Student: The target is rubredoxin from Syntrophus aciditrophicus: MNPGREGKMEKYKCSVCFYVYDPERGDPKSGIPPGTAFEDLPDNWTCPMCRSAKSKFSPSKPRHFSHPPGS

The starting design is a 94-residue minibinder: PPPFAQVIQAPNGNLVIIYAKDGKVFVASVKTDIRQEVDEEEVLEYIKKNPPTREQLEAALKAVKDRIKKTKKPNHLAILKEMQEAIEAAIKAL

In silico complex, binder last:
Amino acid sequence: MNPGREGKMEKYKCSVCFYVYDPERGDPKSGIPPGTAFEDLPDNWTCPMCRSAKSKFSPSKPRHFSHPPGS
Amino acid sequence: PPPFAQVIQAPNGNLVIIYAKDGKVFVASVKTDIRQEVDEEEVLEYIKKNPPTREQLEAALKAVKDRIKKTKKPNHLAILKEMQEAIEAAIKAL
Repeated sequence: MNPGREGKMEKYKCSVCFYVYDPERGDPKSGIPPGTAFEDLPDNWTCPMCRSAKSKFSPSKPRHFSHPPGS
Repeated sequence: PPPFAQVIQAPNGNLVIIYAKDGKVFVASVKTDIRQEVDEEEVLEYIKKNPPTREQLEAALKAVKDRIKKTKKPNHLAILKEMQEAIEAAIKAL
């Protein structure tokens, strides 16, 4: 278990359709369980929304210190 | 929030619809039962630079209506109905 700075996996956004890959949810219909980092997705994984290639995704700017409740 | 919709032509001819509902913004696929709330600010900026055309919206409306006739999944039907309403409102706003 490596709880250091990797305790919060980054979300990644599709540049084509705005779909956000959320590692906490995974993509179970494609065989990707919850808890799978984007970096660990197969190279042939495609966006479940629009089927664009993995290479079309880029990091979504997460707020790792400023995630207030109520927003 | 004003009604809006826009169409994204994805690879393989799939359609993804961006639309507003209840002050939130969603993207949803026509072919699959996937819907996701997305960041309003990025989407609205995209739409201002890429405004919808009547042709795009009418083609999307036909695709959504055709899919409604085929799918039997209640969750997919609910999403498709939201998309239909948003597209119809967007056409009226043109």

Where do they meet?

Tutor: The binder's sheet and first helix cover two target stretches, Val16 to Val20 and Pro48 to Ser52, rich in nonpolar and aromatic side chains. Every structure and outcome here is computed, not measured. Mutated residues are always the binder's, and the partners they touch are the target's.

Student: Ile8 rests against Val16, Cys17 and Phe18, and Ala10 against Cys50. Would aspartate in place of both mature affinity?

Tutor: No, predicted affinity erodes sharply, and no reliable bound arrangement emerges. Burying two charges against nonpolar surface is probably too costly.

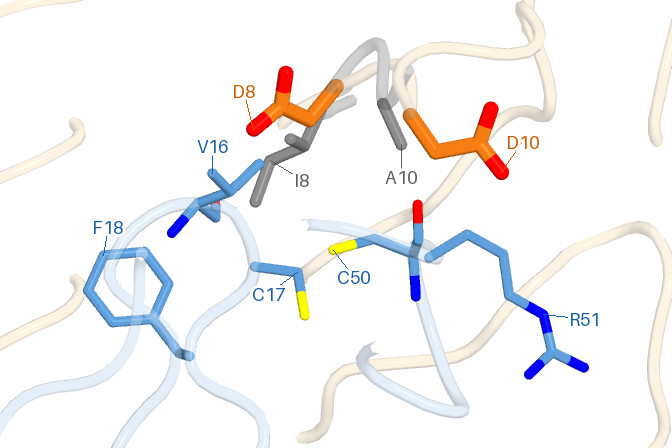
Aspartates at 8 and 10 near target Val16, Phe18 and Cys50, with old side chains gray, new ones orange and target residues blue. Throughout, dashed lines are the polar contacts of just the one model drawn; the text goes by what most predictions agree on, which may be fewer bonds.

Student: Asn14 hydrogen-bonds to Met49's backbone, and Ser29 touches Met49. Does tyrosine in place of Asn14, with tryptophan in place of Ser29, outperform the running best?

Tutor: No, it is predicted to underperform badly, with no trustworthy placement on the target. The large rings may not fit around Met49.

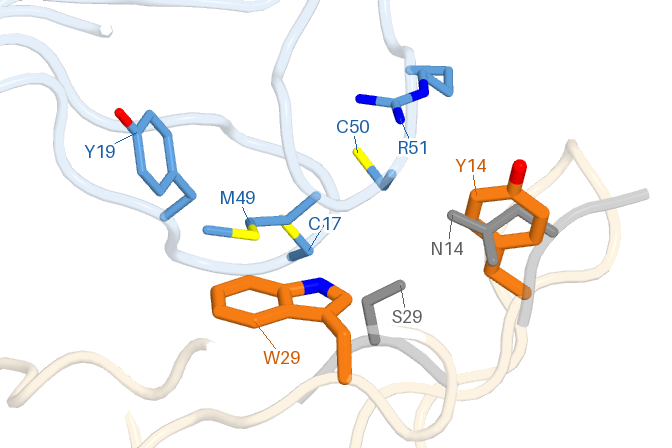
Tyr14 and Trp29 near target Met49 and Cys50.

Student: Val27 touches Met49, and Ile34 touches Pro48 and Met49. With isoleucine in place of Val27 and methionine in place of Ile34, how well does it bind?

Tutor: Better, the model suggests, so this becomes the running best. Met34 keeps both partners, while Ile27 also reaches Cys17 and Tyr19. Modest nonpolar growth may fill spare room, though neither mutation is isolated.

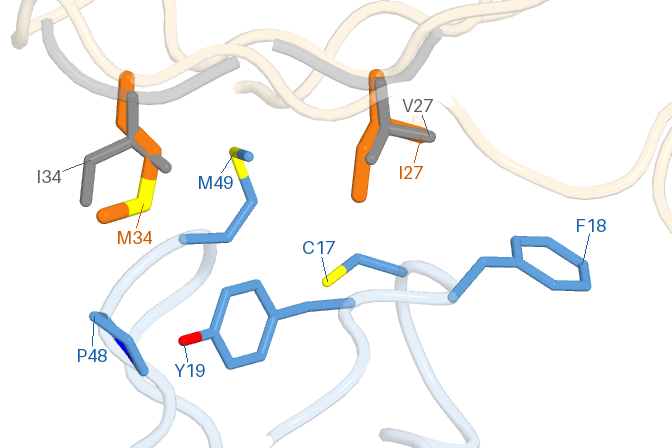
Ile27 and Met34 near target Cys17, Tyr19, Pro48 and Met49.

Student: Ile27 now has those three partners, while Gln36 lies against Tyr19 and Val20 and hydrogen-bonds to Val20's backbone. Can I order methionine in place of Ile27 and asparagine in place of Gln36 without losing binding?

Tutor: No, expect a large drop. Met27 adds Phe18, but Asn36 touches only Met49. The shorter amide probably cannot reach Val20.

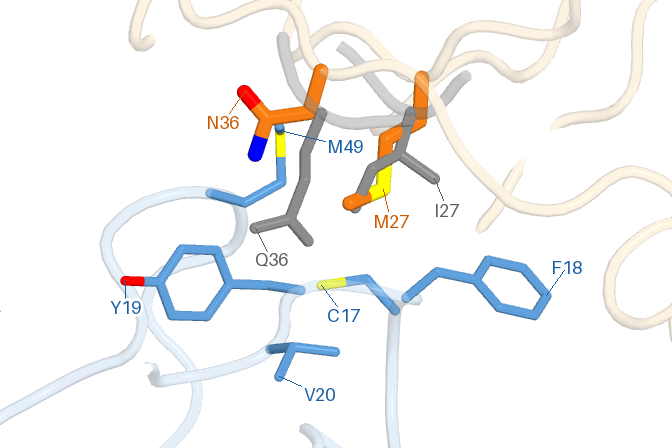
Met27 and Asn36 near target Phe18, Val20 and Met49.

Student: Asp39, in a loop, forms a salt bridge with Arg63. Is leucine in place of Asp39 an affinity-maturing change?

Tutor: Yes, predicted affinity rises, and we keep it. Leu39 settles against Arg63 and Phe65 in the target's tail. Binder Lys24 gains His67 and Glu37 gains a backbone hydrogen bond with Arg63, though two binder residues leave Phe18. Nonpolar contact with the tail seems worth more than the charge pair.

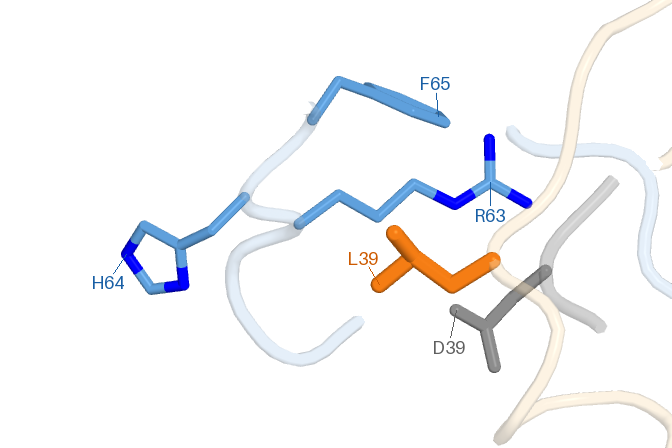
Leu39 near target Arg63, His64 and Phe65.

Student: Besides that backbone bond, Glu37 touches Phe65 and hydrogen-bonds to His67. Does isoleucine in place of both Glu37 and its neighbor Leu39 beat the running best?

Tutor: No, it falls far behind in the predictions. Neither isoleucine holds a stable contact, so being nonpolar appears insufficient; shape and hydrogen bonding probably matter too.

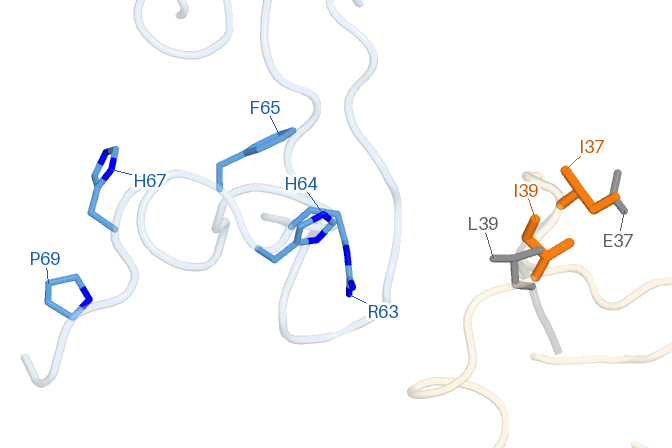
Ile37 and Ile39 near target Arg63, Phe65 and His67.

Student: Gln36 holds Tyr19 and Val20, and Glu42 pairs with Lys13 and Arg63. How does it bind with alanine in place of Gln36 and arginine in place of Glu42?

Tutor: Probably far less well; the model finds no dependable complex. Alanine lacks the hydrogen-bonding amide, and arginine would face two positive charges. Either could be responsible.

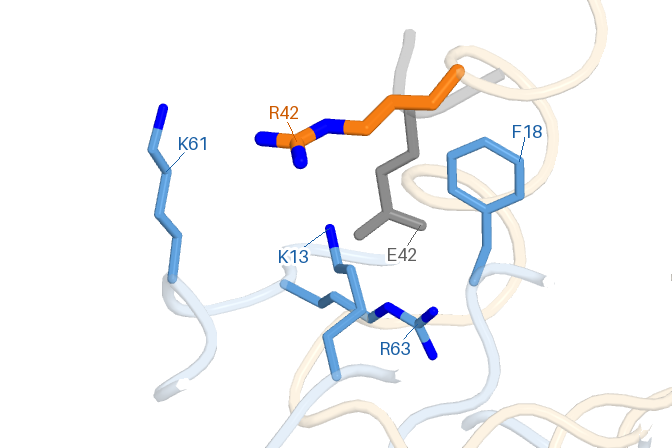
Arg42, laid onto the earlier design's pose, near target Lys13 and Arg63.

Student: Arg35 only grazes Met49, while Glu37 engages Arg63, Phe65 and His67. Is it safe to order tyrosine in place of Arg35 and glutamine in place of Glu37?

Tutor: No, binding is expected to drop. Tyr35 stays peripheral, Gln37 has no lasting partner, and Leu39 loses Phe65. Glutamine is about glutamate's size, so the charge may matter.

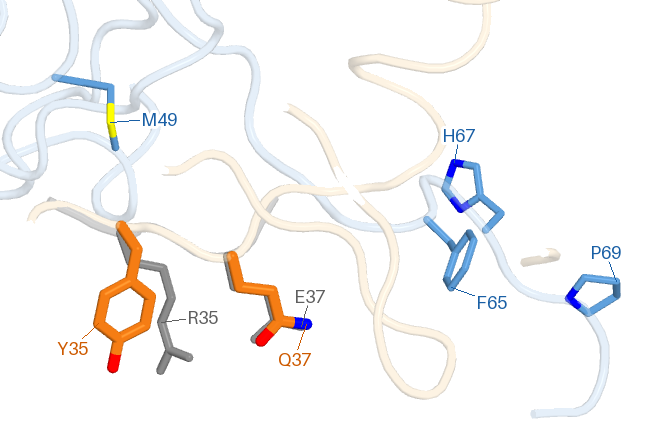
Tyr35 and Gln37 near target Met49, Phe65 and His67.

Student: Thr32 hydrogen-bonds to Pro48's backbone, and Asp33 has no consistent partner. Would leucine in place of Thr32 and glycine in place of Asp33 mature affinity?

Tutor: Yes, computed affinity improves, giving a new running best. Leu32 trades the hydrogen bond for contact with Arg51, perhaps along its carbon chain. Gly33 stays free of the target but might ease the loop's turn; their shares cannot be separated.

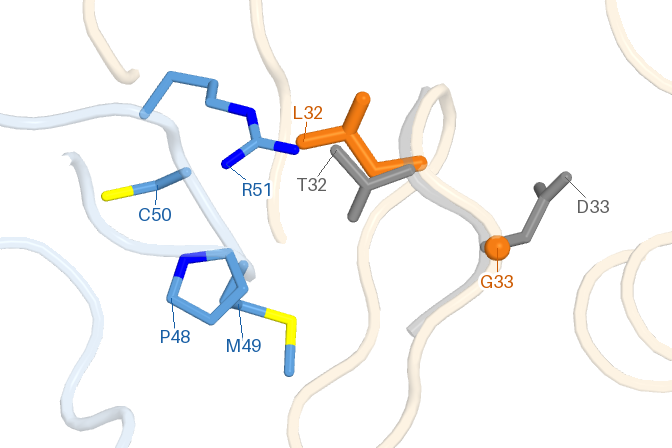
Leu32 and Gly33 near target Pro48 and Arg51.

Student: Pro11 brushes Cys50 and Ser52, and Gln36 still holds Tyr19 and Val20. Does serine in place of Pro11, with isoleucine in place of Gln36, outperform the running best?

Tutor: No, it is modelled as much weaker. Ser11 makes no steady contact. Ile36 touches Tyr19 and Met49, but its side chain cannot hydrogen-bond to Val20, a plausible cost.

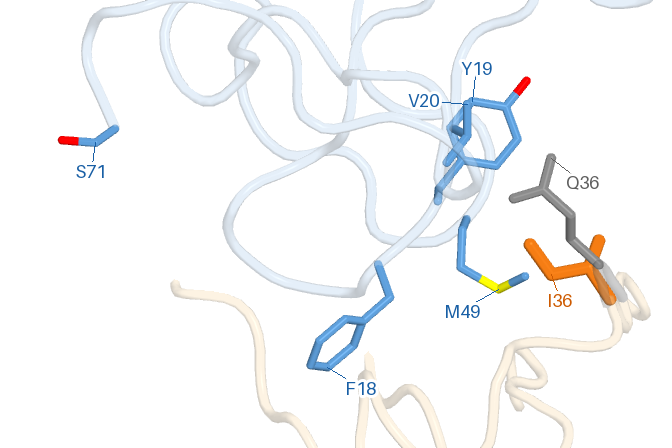
Ile36 near target Tyr19, Val20 and Met49.

Student: On the helix, Glu42 pairs with Arg63 and Val43 touches Phe18. What of binding with tyrosine in place of Glu42 and methionine in place of Val43?

Tutor: It is predicted to be far poorer. Both touch Phe18, and Tyr42 also meets Lys13, but the binder shifts and the Arg63 salt bridge disappears. Lost charge or added bulk could explain it.

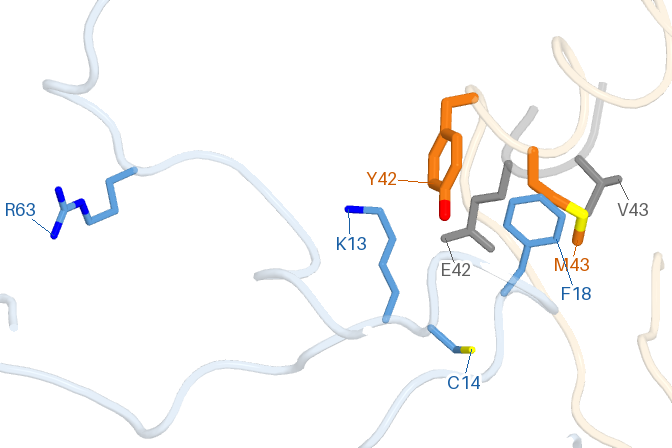
Tyr42 and Met43 near target Lys13, Phe18 and Arg63.

Student: Binder Ile18 touches target Phe18, and Glu37 holds Arg63, Phe65 and His67. Can I order phenylalanine in place of Ile18 and lysine in place of Glu37 without worry?

Tutor: No, predicted binding falls steeply. The new ring adds Cys17, but Lys37 loses every partner. Reversed charge probably suits this tail poorly, though the ring may also crowd its neighbors.

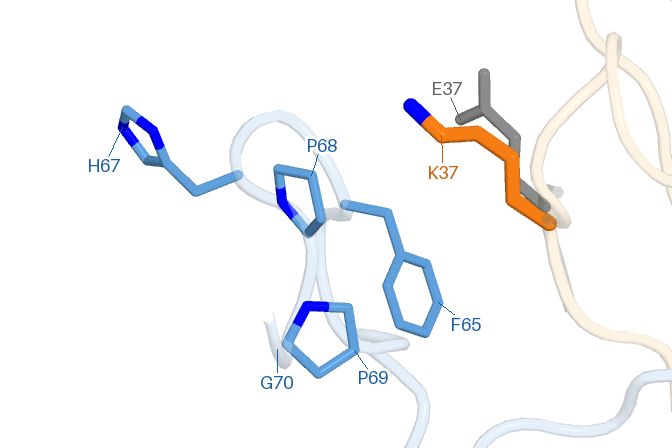
Lys37 near target Phe65, His67 and Pro69.

Student: Ser29 touches Met49, and Arg35 skims Met49 and Ser71. Would threonine in place of Ser29 and isoleucine in place of Arg35 mature affinity?

Tutor: No, modelled affinity erodes greatly. Both remain near Met49, while Leu32 loses Arg51 and Glu37 loses Phe65. The local contacts do not explain so large a loss.

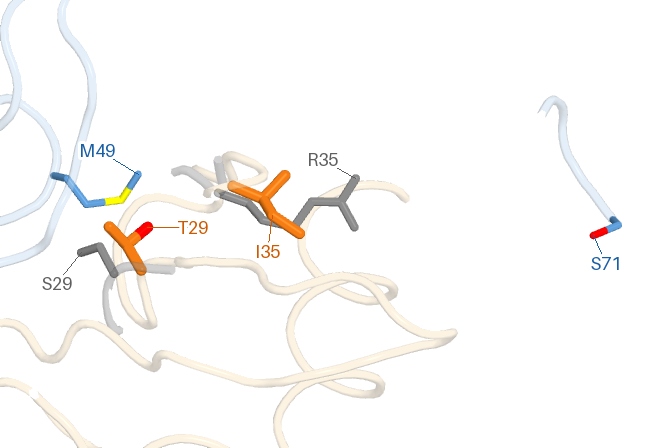
Thr29 and Ile35 near target Met49 and Ser71.

Student: Asn14 now touches Cys50, and Glu42 pairs with Arg63. Does histidine in place of Asn14, with asparagine in place of Glu42, beat the running best?

Tutor: No, it is predicted to underperform. His14 meets Arg51 instead, and Asn42 only brushes Lys13 and Phe18. Losing the salt bridge may loosen the tail, since Glu37 also lets go of Phe65.

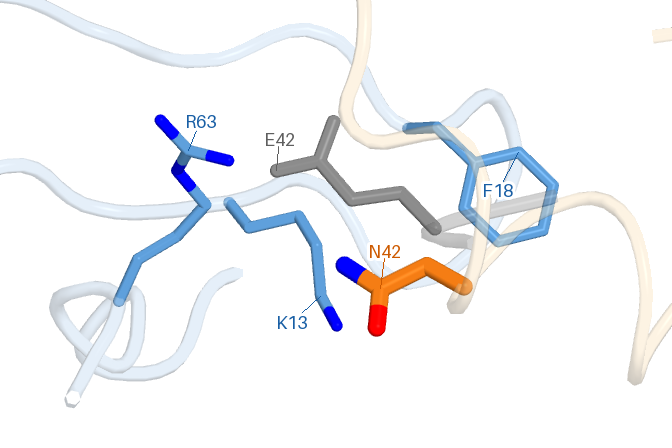
Asn42 near target Lys13, Phe18 and Arg63.

Student: Arg35 has its light contacts, and Leu39 lies against Arg63 and Phe65. How does it bind with glutamate in place of Arg35 and aspartate in place of Leu39?

Tutor: Much less well, by prediction. Glu35 hardly touches Met49, and Asp39 only grazes Arg63. This fits the earlier preference for leucine, although Glu35 may contribute.

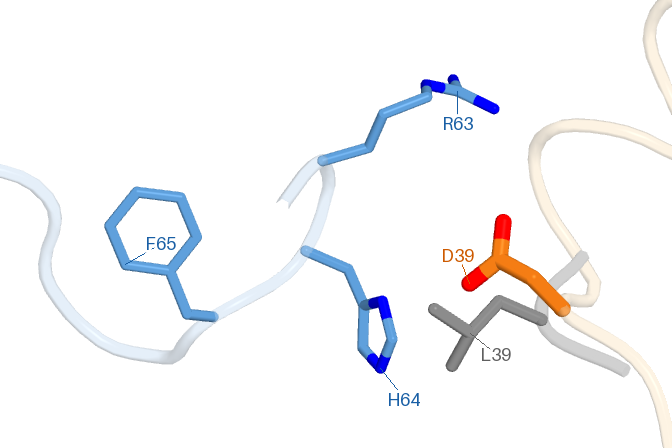
Asp39 near target Arg63, His64 and Phe65.

Student: Leu32 leans on Arg51. Can I order methionine in place of Leu32 without losing binding?

Tutor: Yes, predicted binding holds steady, and the running best keeps leucine. Met32 also meets Arg51, suggesting that either long nonpolar side chain serves.

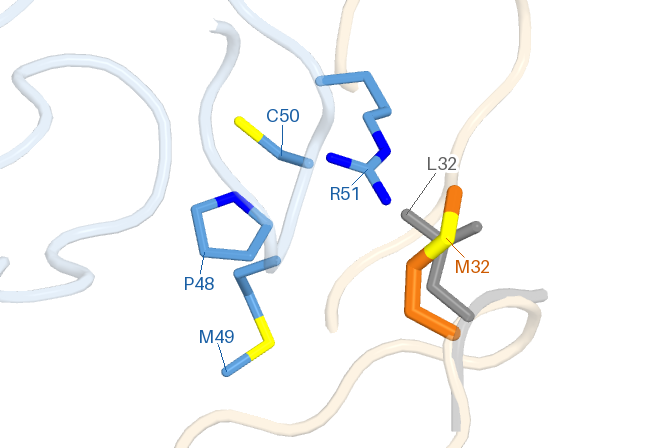
Met32 near target Pro48 and Arg51.

Student: Ile8 spans Val16, Cys17 and Phe18, and Leu39 covers Arg63 and Phe65. Would valine in place of Ile8 and glycine in place of Leu39 mature affinity?

Tutor: No, computed affinity drops heavily. Val8 misses Phe18, and Gly39 holds nothing. Trimming both probably sacrifices nonpolar contact in two places.

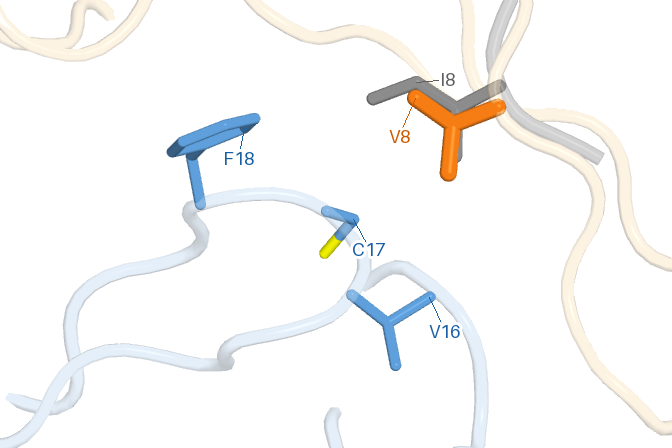
Val8 near target Val16, Cys17 and Phe18.

Student: Gln36 bonds to Val20, and Glu42 to Arg63. Does glutamate in place of Gln36, with aspartate in place of Glu42, outperform the running best?

Tutor: No, it trails far behind in the model. Glu36 pairs with Arg25 and Asp42 with Lys13, but both original bonds vanish. Glutamate cannot donate a hydrogen bond as glutamine does, and aspartate may be too short for Arg63.

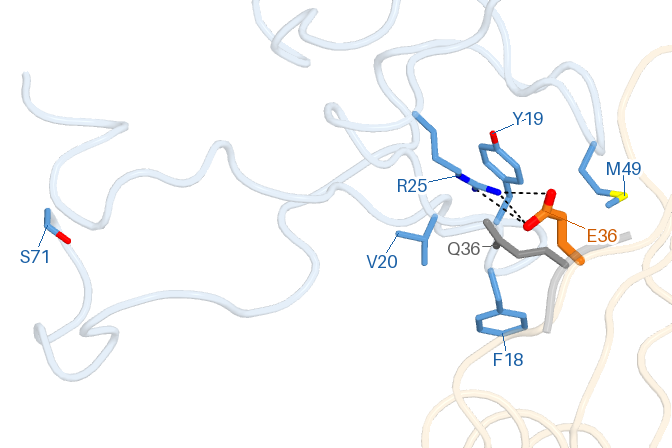
Glu36 near target Tyr19, Val20 and Arg25.

Student: Asn14 touches Cys50, and Leu39 touches Arg63 and Phe65. How does it bind with histidine in place of Asn14 and glutamine in place of Leu39?

Tutor: Less well, the model suggests. His14 again meets Arg51, while Gln39 finds no stable partner. A polar tip probably suits Phe65 poorly, though histidine may share the blame.

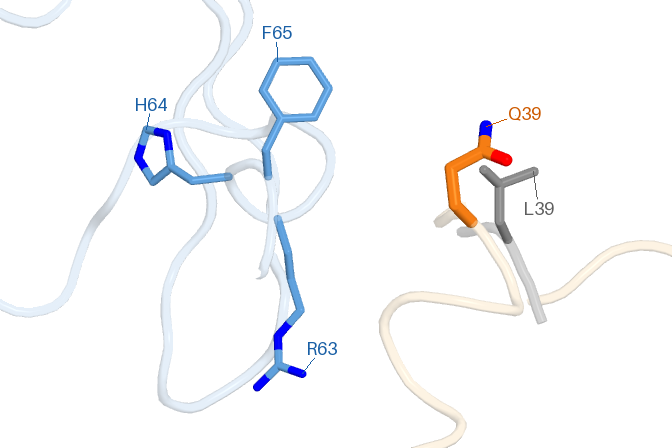
Gln39 near target Arg63, His64 and Phe65.

Student: Which design comes out best overall?

Tutor: The one from step nine, carrying Ile27, Leu32, Gly33, Met34 and Leu39. It is predicted to bind far better than the start, with a confidently modelled interface: PPPFAQVIQAPNGNLVIIYAKDGKVFIASVKLGMRQEVLEEEVLEYIKKNPPTREQLEAALKAVKDRIKKTKKPNHLAILKEMQEAIEAAIKAL

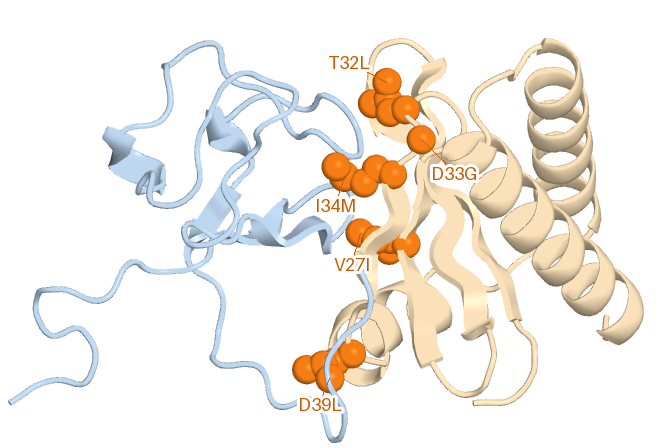
The whole final complex, with the target pale blue, the binder pale orange and side chains that differ from the start as orange spheres.

Student: So what does this target want from a binder?

Tutor: The predictions favor a close nonpolar fit over target Cys17, Phe18, Tyr19, Met49 and Cys50, supplied by binder Ile8, Ala10, Val16, Ile18, Ile27, Met34, Val43 and Tyr46. At the edges, they favor leucine or methionine at 32 against Arg51, and leucine at 39 against Arg63 and Phe65.

They also favor three polar anchors: Gln36 for Val20's backbone, Glu37 for His67 and the surrounding tail, and Glu42 for Arg63. Every variant replacing one fares worse, though always alongside a second mutation. With the same caution, they argue against charges at 8 and 10, large rings at 14 and 29, positive charges at 37 and 42, and shorter side chains at 8, 36, 39 and 42.